# Designing a minibinder against a Eubacteriales ABC transporter domain-containing protein

Target sequence: MIGFEKVSFSYPEREVIRDFSLVIPPGARIALMGPSGCGKTTLLRLLMGLERPAAGKITDPPRPVAAVFQEDRLLSHKTVLQNAALAAHREKEAAALLGRLGLCDVLAEYPAALSGGMKRRVAIVRALCTPAPLLALDEPFNGLDGQAKRQAAALILSEWTGAILLVTHLEEEAALLGAQIVPLKAL

Starting minibinder: SRFKELLRRMAEEFAEMVERGEDDFLPIFASYAMAEELFKVGEEVFKVEKDREKLLELLRRLAREASQ

Predicted structure:
């Protein structure tokens, strides 16, 4: 099973994670919550292999991880549709999902033409079109108004069947995804 | 540096996958490339990702440069 086994992690002068364990069963929906600086994003980065644990290990590390980061990071030389279909080149599926988030009229546009909320929705569709055992969501709804947030959450629930690991500071976002809250404490 | 170690490990692993003809490296690479530190590398890879020879050349160069 995917998980953390007694994981610790430190920056050079600051311990961030101490002896953290969590099991993520197939299809589980988990929300990591806690105060700013408690290591929520660090745990995502450890799970993805972007950081190495100082102690402990990541069990059954997911390969790949479909991800929505705090920044959208769309490729400037590719269209909206090409960005959304990046990982698997399934453009018909990507176009359908983009349309469900109100983006059917911008499929041929480039990221520079999009608002921040539009870029966020493209990044969400890109993650949903990535074949992976885990969807990692790092503050995925920032920049979306309440209606757009509900639409994106509904799309995630209808289209994603694997595990979900959500990082959020808002309980209502965990509730929108039906995620079990795992509280974290700052060290 | 942690960035150079990550880049070296990533480039070596993905060059091996490309050599074996594995087409599933794109989802794995995409998860790394969208990370803050690797985004510029990702942009270069996705410019040549459909050209197997250029992709291998790029990945091997990145691994060598990261190893110094």
């Amino acid at each position: 099973m995917i998980g953390f086994e007694k994981v610790s992690f430190s920056y050079p002068e600051r311990e961030v994670i101490r002896d953290f364990s969590l099991v993520i069963p197939p299809g589980a929906r988990i929300a990591l919550m806690g105060p700013s600086g408690c290591g929520k994003t660090t745990l995502l980065r450890l799970l993805m292999g972007l950081e190495r644990p100082a102690a402990g290990k990541i069990t059954d590390p997911p390969r790949p991880v479909a991800a929505v980061f705090q920044e959208d990071r769309l490729l400037s030389h590719k269209t909206v549709l090409q960005n959304a279909a990046l990982a698997a080149h399934r453009e018909k599926e990507a176009a359908a999902l983009l349309g469900r988030l109100g983006l059917c009229d911008v499929l041929a546009e480039y990221p520079a033409a999009l608002s921040g909320g539009m870029k966020r929705r493209v990044a969400i569709v890109r993650a949903l079109c990535t074949p992976a055992p885990l969807l990692a969501l790092d503050e995925p709804f920032n920049g979306l108004d309440g209606q757009a947030k509900r639409q994106a959450a509904a799309l995630i629930l209808s289209e994603w069947t694997g595990a979900i690991l959500l990082v959020t500071h808002l309980e209502e976002e965990a509730a929108l995804l039906g995620a079990q809250i795992v509280p974290l404490k700052a060290l | 540096s942690r960035f150079k170690e990550l880049l070296r490990r990533m480039a070596e692993e993905f060059a091996e996958m490309v050599e074996r003809g594995e087409d599933d490296f794109l989802p794995i690479f995409a998860s790394y490339a969208m990370a803050e530190e690797l985004f510029k590398v990702g942009e270069e890879v996705f410019k040549v990702e459909k050209d197997r020879e250029k992709l291998l050349e790029l990945l091997r160069r990145l691994a060598r440069e990261a190893s110094q």

Nothing was measured in the lab: the structures, and the verdict on every mutation, came from computer prediction.

## The flanking helices

The first candidate combined Glu13Leu and Phe39Val, and it badly underperformed the starting design in silico. Glu13, in helix 1, had formed a salt bridge with target Arg63, while Phe39, in helix 3, had rested against target Arg73 and Leu75. With both the charge and the ring gone, the binder could not be placed reliably.

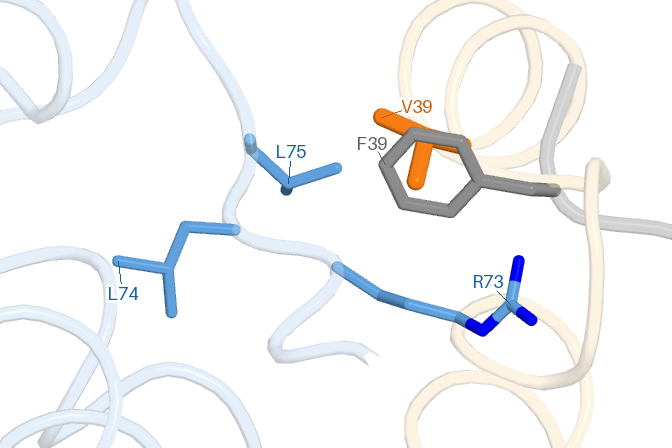
Phe39Val near target Arg73, Leu74 and Leu75, with the old side chain gray, the new one orange and target residues blue. Only one of the repeated predictions is pictured each time, with dashes for its possible hydrogen bonds; the text follows the consensus of the predictions, so the two can differ.

Next came Asp24Asn with Leu26Ile, which had a positive predicted effect and became the current lead. Loop position 24 had no lasting target contact either way. In helix 2, position 26 moved from target His89 to Ala87, perhaps a better partner for a hydrocarbon side chain.

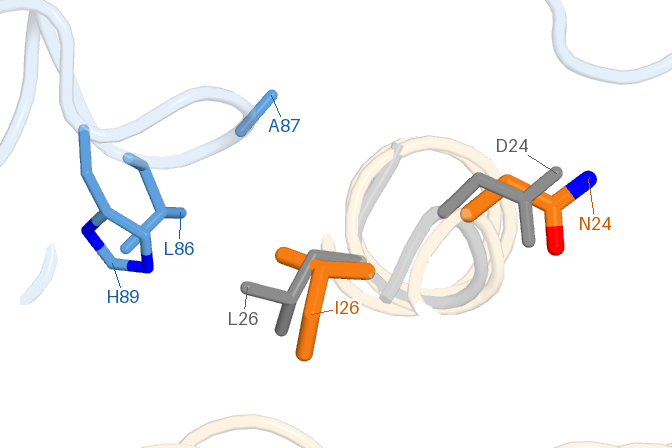
Leu26Ile and Asp24Asn, with target Leu86, Ala87 and His89.

Ile26Val with Ala35Asn outperformed that lead in silico and replaced it. Val26 touched target Leu86 as well as Ala87, whereas Asn35, in the loop after helix 2, loosened its contact with target Leu50. The binder shifted, and its Glu5 gained a salt bridge to target Arg52, so the benefit may have come from the overall fit.

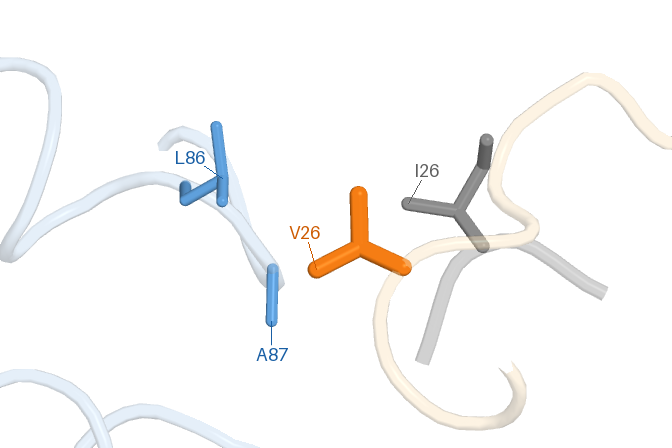
Ile26Val beside target Leu86 and Ala87.

For Phe39Tyr with Glu43Arg, the predicted effect was strongly negative. Glu43, in helix 3, had hydrogen-bonded to target Ser76, including its backbone. Arginine reversed that charge while tyrosine added a hydroxyl nearby, and no dependable binding position emerged.

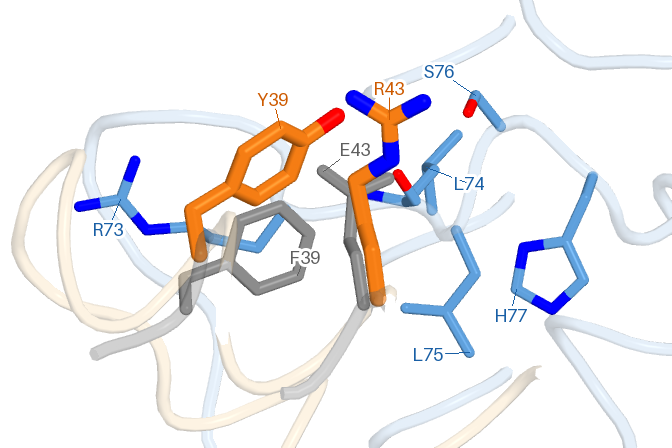
Phe39Tyr and Glu43Arg laid onto the earlier pose, near target Arg73, Leu75 and Ser76.

## Helix 2 and the central loop

Ala15Arg with Ala30Met outperformed the current lead in silico, and both were kept. Position 15 stayed clear of the target. Ala30 had only grazed target Val65 and Phe69, but methionine settled against target Phe69 and Arg126. Its long, flexible side chain plausibly filled space that alanine left empty.

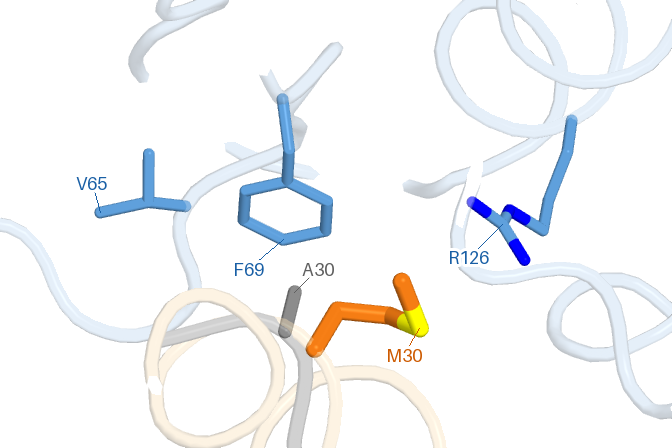
Ala30Met with target Val65, Phe69 and Arg126.

Met30Gln with Met34Trp underperformed in silico. Met34, in the central loop, had nestled among target Leu44, Arg45, Met48, Leu50 and Phe69, its backbone hydrogen-bonded to target Arg73. The binder now docked differently, with Trp34 against target Pro64 and Gln30 bonding to the backbone of target Met48 and Val65. The bulky indole may not have fitted the original pocket.

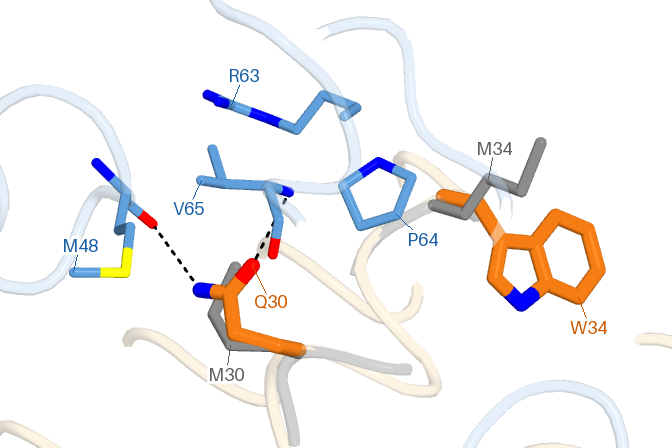
Met34Trp and Met30Gln near target Met48, Pro64 and Val65, with the old binder laid onto the new pose.

Pairing Met34Glu with Ala63Glu had a large negative predicted effect. The binder again changed its placement, leaving Glu34 outside the pocket, just brushing target Arg63 and Pro64. Binder position 63, in helix 4, had no lasting target contact before or after, so the contacts could not assign blame.

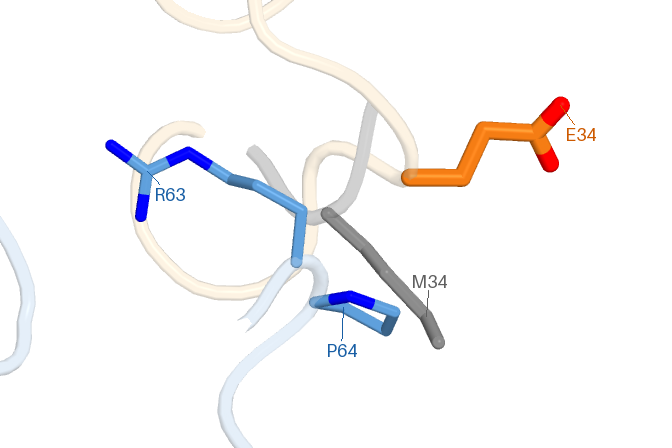
Met34Glu near target Arg63 and Pro64, with the old binder laid onto the new pose.

Pro27Phe with Glu36Asp also underperformed heavily in silico. In helix 2, phenylalanine kept proline's contact with target Ala87 but exchanged target Pro64 for Thr130. Asp36, at the start of helix 3, turned a packing contact with target Arg73 into a salt bridge. Meanwhile, binder Arg2 lost its hydrogen bonds to the backbone of target Gly49 and Leu50. A new ion pair was thus no guarantee of improvement.

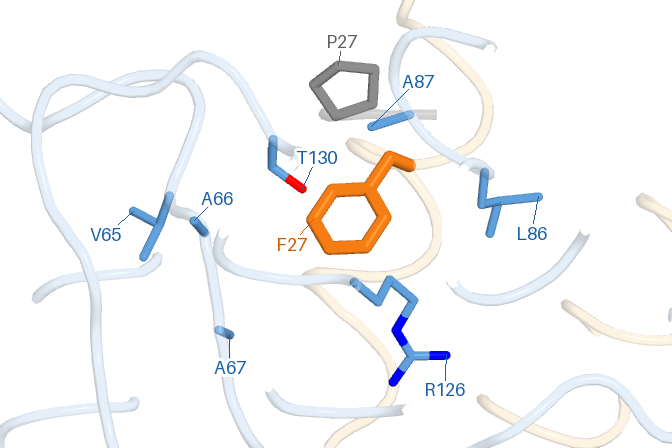
Pro27Phe among target Val65, Ala87 and Thr130.

## Polar anchors and the packing between them

The predicted effect of Arg2Asp with Glu43Asn was sharply negative, and the binder's position became uncertain. Arg2, in helix 1, had donated hydrogen bonds to the target backbone, which aspartate's side chain cannot do. Asparagine was shorter than Glu43 and uncharged, possibly weakening the link to target Ser76.

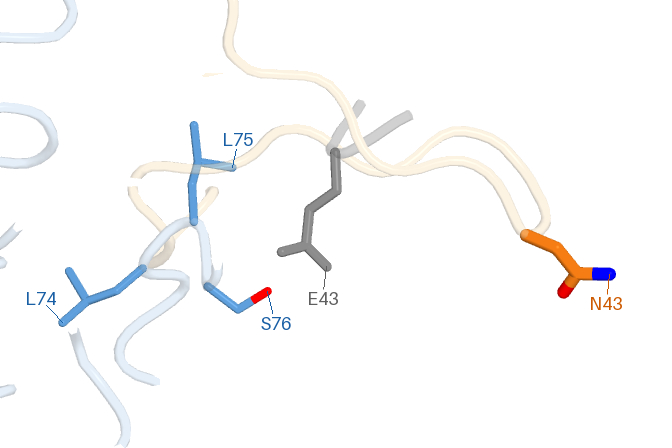
Glu43Asn laid onto the earlier pose, beside target Leu74, Leu75 and Ser76.

Met30Glu with Met34Ile fell far short of the current lead in silico. Glu30 traded packing against target Phe69 and Arg126 for hydrogen bonds to target Thr130 and the backbone of Ala67. Ile34 stayed in the pocket but lost target Leu44 and Met48. The new polar bonds apparently did not repay the lost packing.

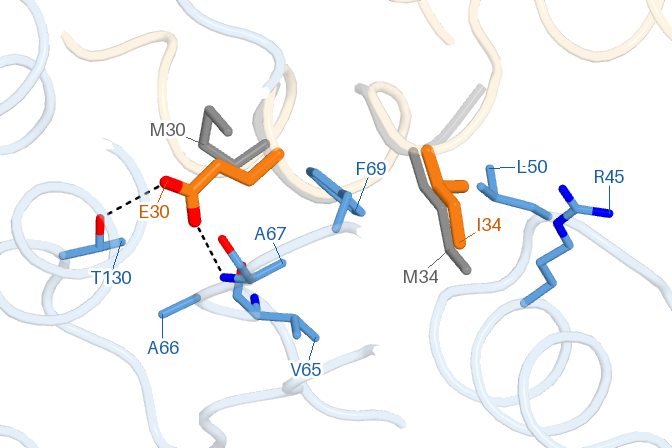
Met34Ile and Met30Glu with target Arg45, Leu50, Ala67, Phe69 and Thr130.

Ser31Phe with Phe39Tyr had a negative predicted effect. Where serine had skimmed the surface from helix 2, Phe31 pressed against target Met48 and Arg63, and binder Ile28 and Tyr32 lost their contacts with that arginine. Tyr39 kept target Arg73 and bonded to the backbone of Leu74, but gave up packing against Leu74 and Leu75. Either rearrangement could have been costly.

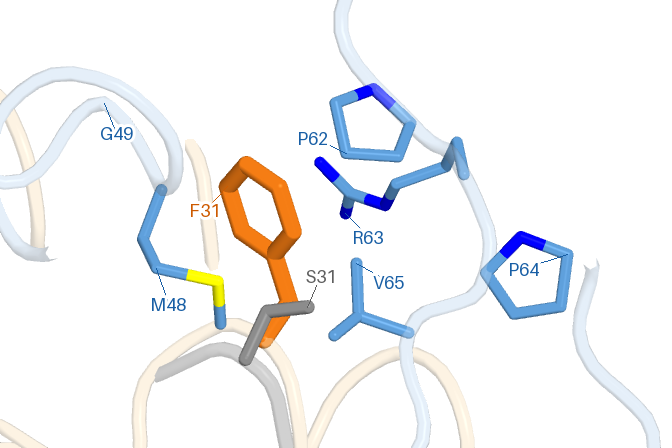
Ser31Phe near target Met48, Arg63 and Val65.

Arg2Tyr with Glu43Met underperformed by a wide margin in silico, yielding no trustworthy placement. Methionine could not reproduce Glu43's hydrogen bonds to target Ser76, and tyrosine lacked the guanidinium group that Arg2 had offered the target backbone.

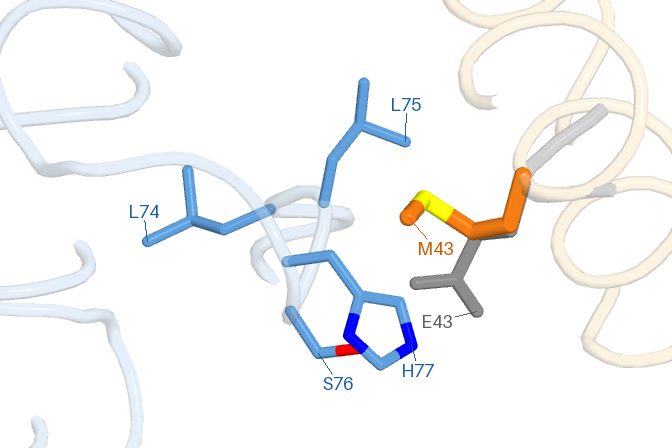
Glu43Met laid onto the earlier pose, near target Leu75, Ser76 and His77.

## The loop and the edges of the interface

With Ala33Val and Glu36Ala, the predicted effect was negative. Val33 preserved the loop's contact with target Phe69 and its backbone bond to target Arg73, while Ala36 largely let go of that arginine. Farther along, binder Phe39 lost target Leu74, and Glu43 lost a hydrogen bond to target Ser76, suggesting that helix 3 had been nudged.

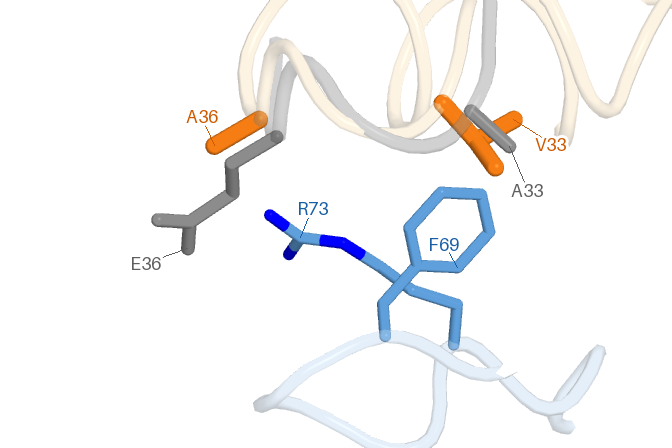
Ala33Val and Glu36Ala with target Phe69 and Arg73.

Ile28Leu with Glu36Ala made no appreciable difference in silico, so the current lead stood. Leu28, in helix 2, retained target Arg63 but lost Pro64, and Ala36 again scarcely reached target Arg73. Since Ala36 was tolerated here, the branched Val33 seemed the likelier cause of the previous decline.

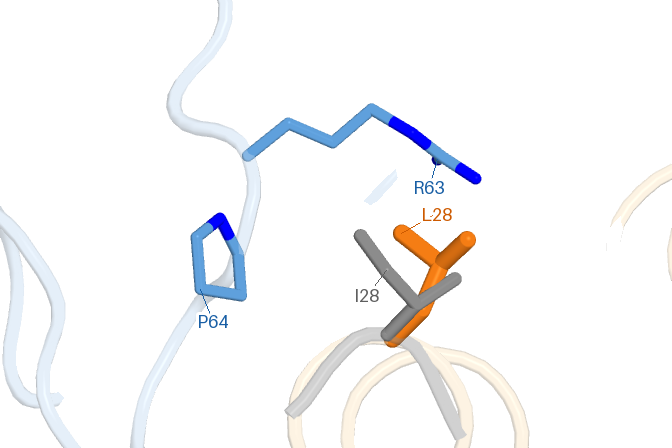
Ile28Leu beside target Arg63 and Pro64.

The predicted effect of Val26Thr with Glu36Val was neutral, and neither was adopted. Threonine, shaped much like valine, still met target Leu86 and Ala87. Val36 lay against target Arg73 as glutamate had, another sign that this position did not need a charge.

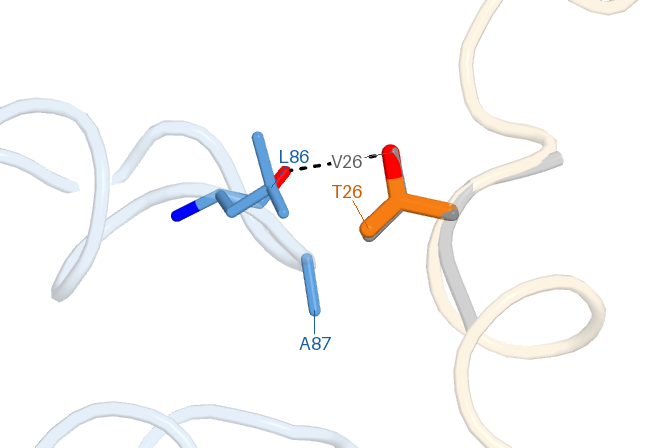
Val26Thr beside target Leu86 and Ala87.

Val26Ala with Asn35Glu drastically underperformed in silico, leaving the binding arrangement unresolved. Alanine removed the branches that had touched target Leu86 and Ala87. Glutamate put a charge where Asn35 had made only glancing contact with target Leu50 and Arg73. Their effects could not be separated.

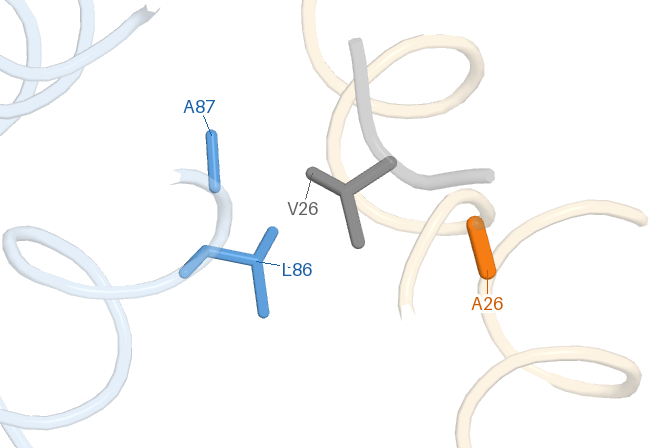
Val26Ala laid onto the earlier pose, near target Leu86 and Ala87.

Met34Glu with Gly42Leu had a positive predicted effect and became the current lead. This time Glu34 stayed in the pocket, against target Met48, Leu50 and Phe69, keeping the backbone bond to target Arg73 and adding a salt bridge to target Arg45. Binder Phe29 also gained contacts with target Arg73, Leu75 and Leu86. Leu42 made no lasting target contact, but replacing glycine may have steadied helix 3. Given its opposite result alongside Ala63Glu, Glu34's value evidently depended on its partner mutation.

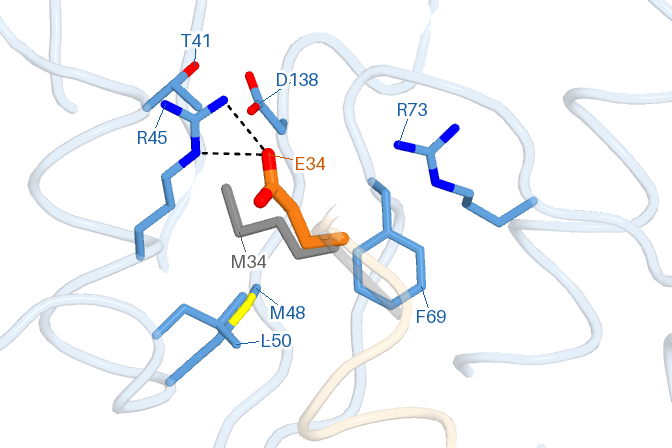
Met34Glu among target Arg45, Met48, Leu50, Phe69 and Arg73.

Phe39Gln with Glu43Gln had a strongly negative predicted effect. The binder docked another way, and helix 3 abandoned the target stretch from Arg73 to Ser76. Gln39 only grazed target Met48, Gly49 and Arg63, while Gln43 bonded to target Gly49 and Arg52. Neutral amides seemed poor substitutes for the ring and carboxylate together.

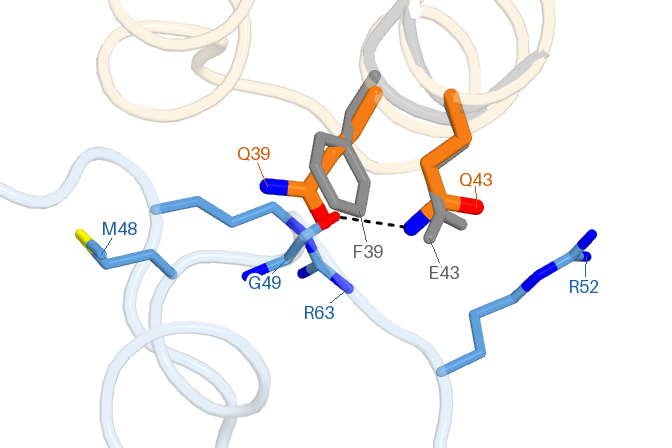
Glu43Gln and Phe39Gln near target Met48, Gly49, Arg52 and Arg63, with the old binder laid onto the new pose.

## What the target wants

The best design carried Ala15Arg, Asp24Asn, Leu26Val, Ala30Met, Met34Glu, Ala35Asn and Gly42Leu. It far outperformed the start in silico, with a confidently predicted interface.

Final sequence: SRFKELLRRMAEEFREMVERGEDNFVPIFMSYAENEELFKVLEEVFKVEKDREKLLELLRRLAREASQ

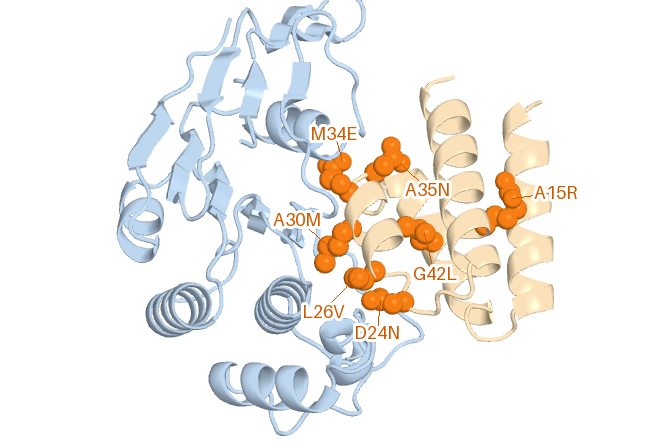
The final complex, with the target pale blue, the binder pale orange and side chains that differ from the start as orange spheres.

At the center, the predictions favor binder Met30 and Phe29 against the target surface around Phe69, Leu86 and Arg126, with a small alanine at 33. Position 34 suits an unbranched, flexible side chain: methionine or, in the right context, glutamate reaching target Arg45. Position 26 suits a compact, branched residue, valine or threonine, against target Leu86 and Ala87.

On the flanks, they favor keeping binder Phe39 and Phe46 against target Leu75, Glu43 bonded to target Ser76, Arg2 and Arg9 bonded to the backbone of target Leu50 and Gly49, and Glu5 paired with target Arg52. Positions 28 and 36 appear more forgiving.

The predictions argue against replacing Arg2, Phe39 or Glu43, making position 30 polar, or putting large rings at 27, 31 or 34. Because mutations always came in pairs, each of these warnings remains an inference.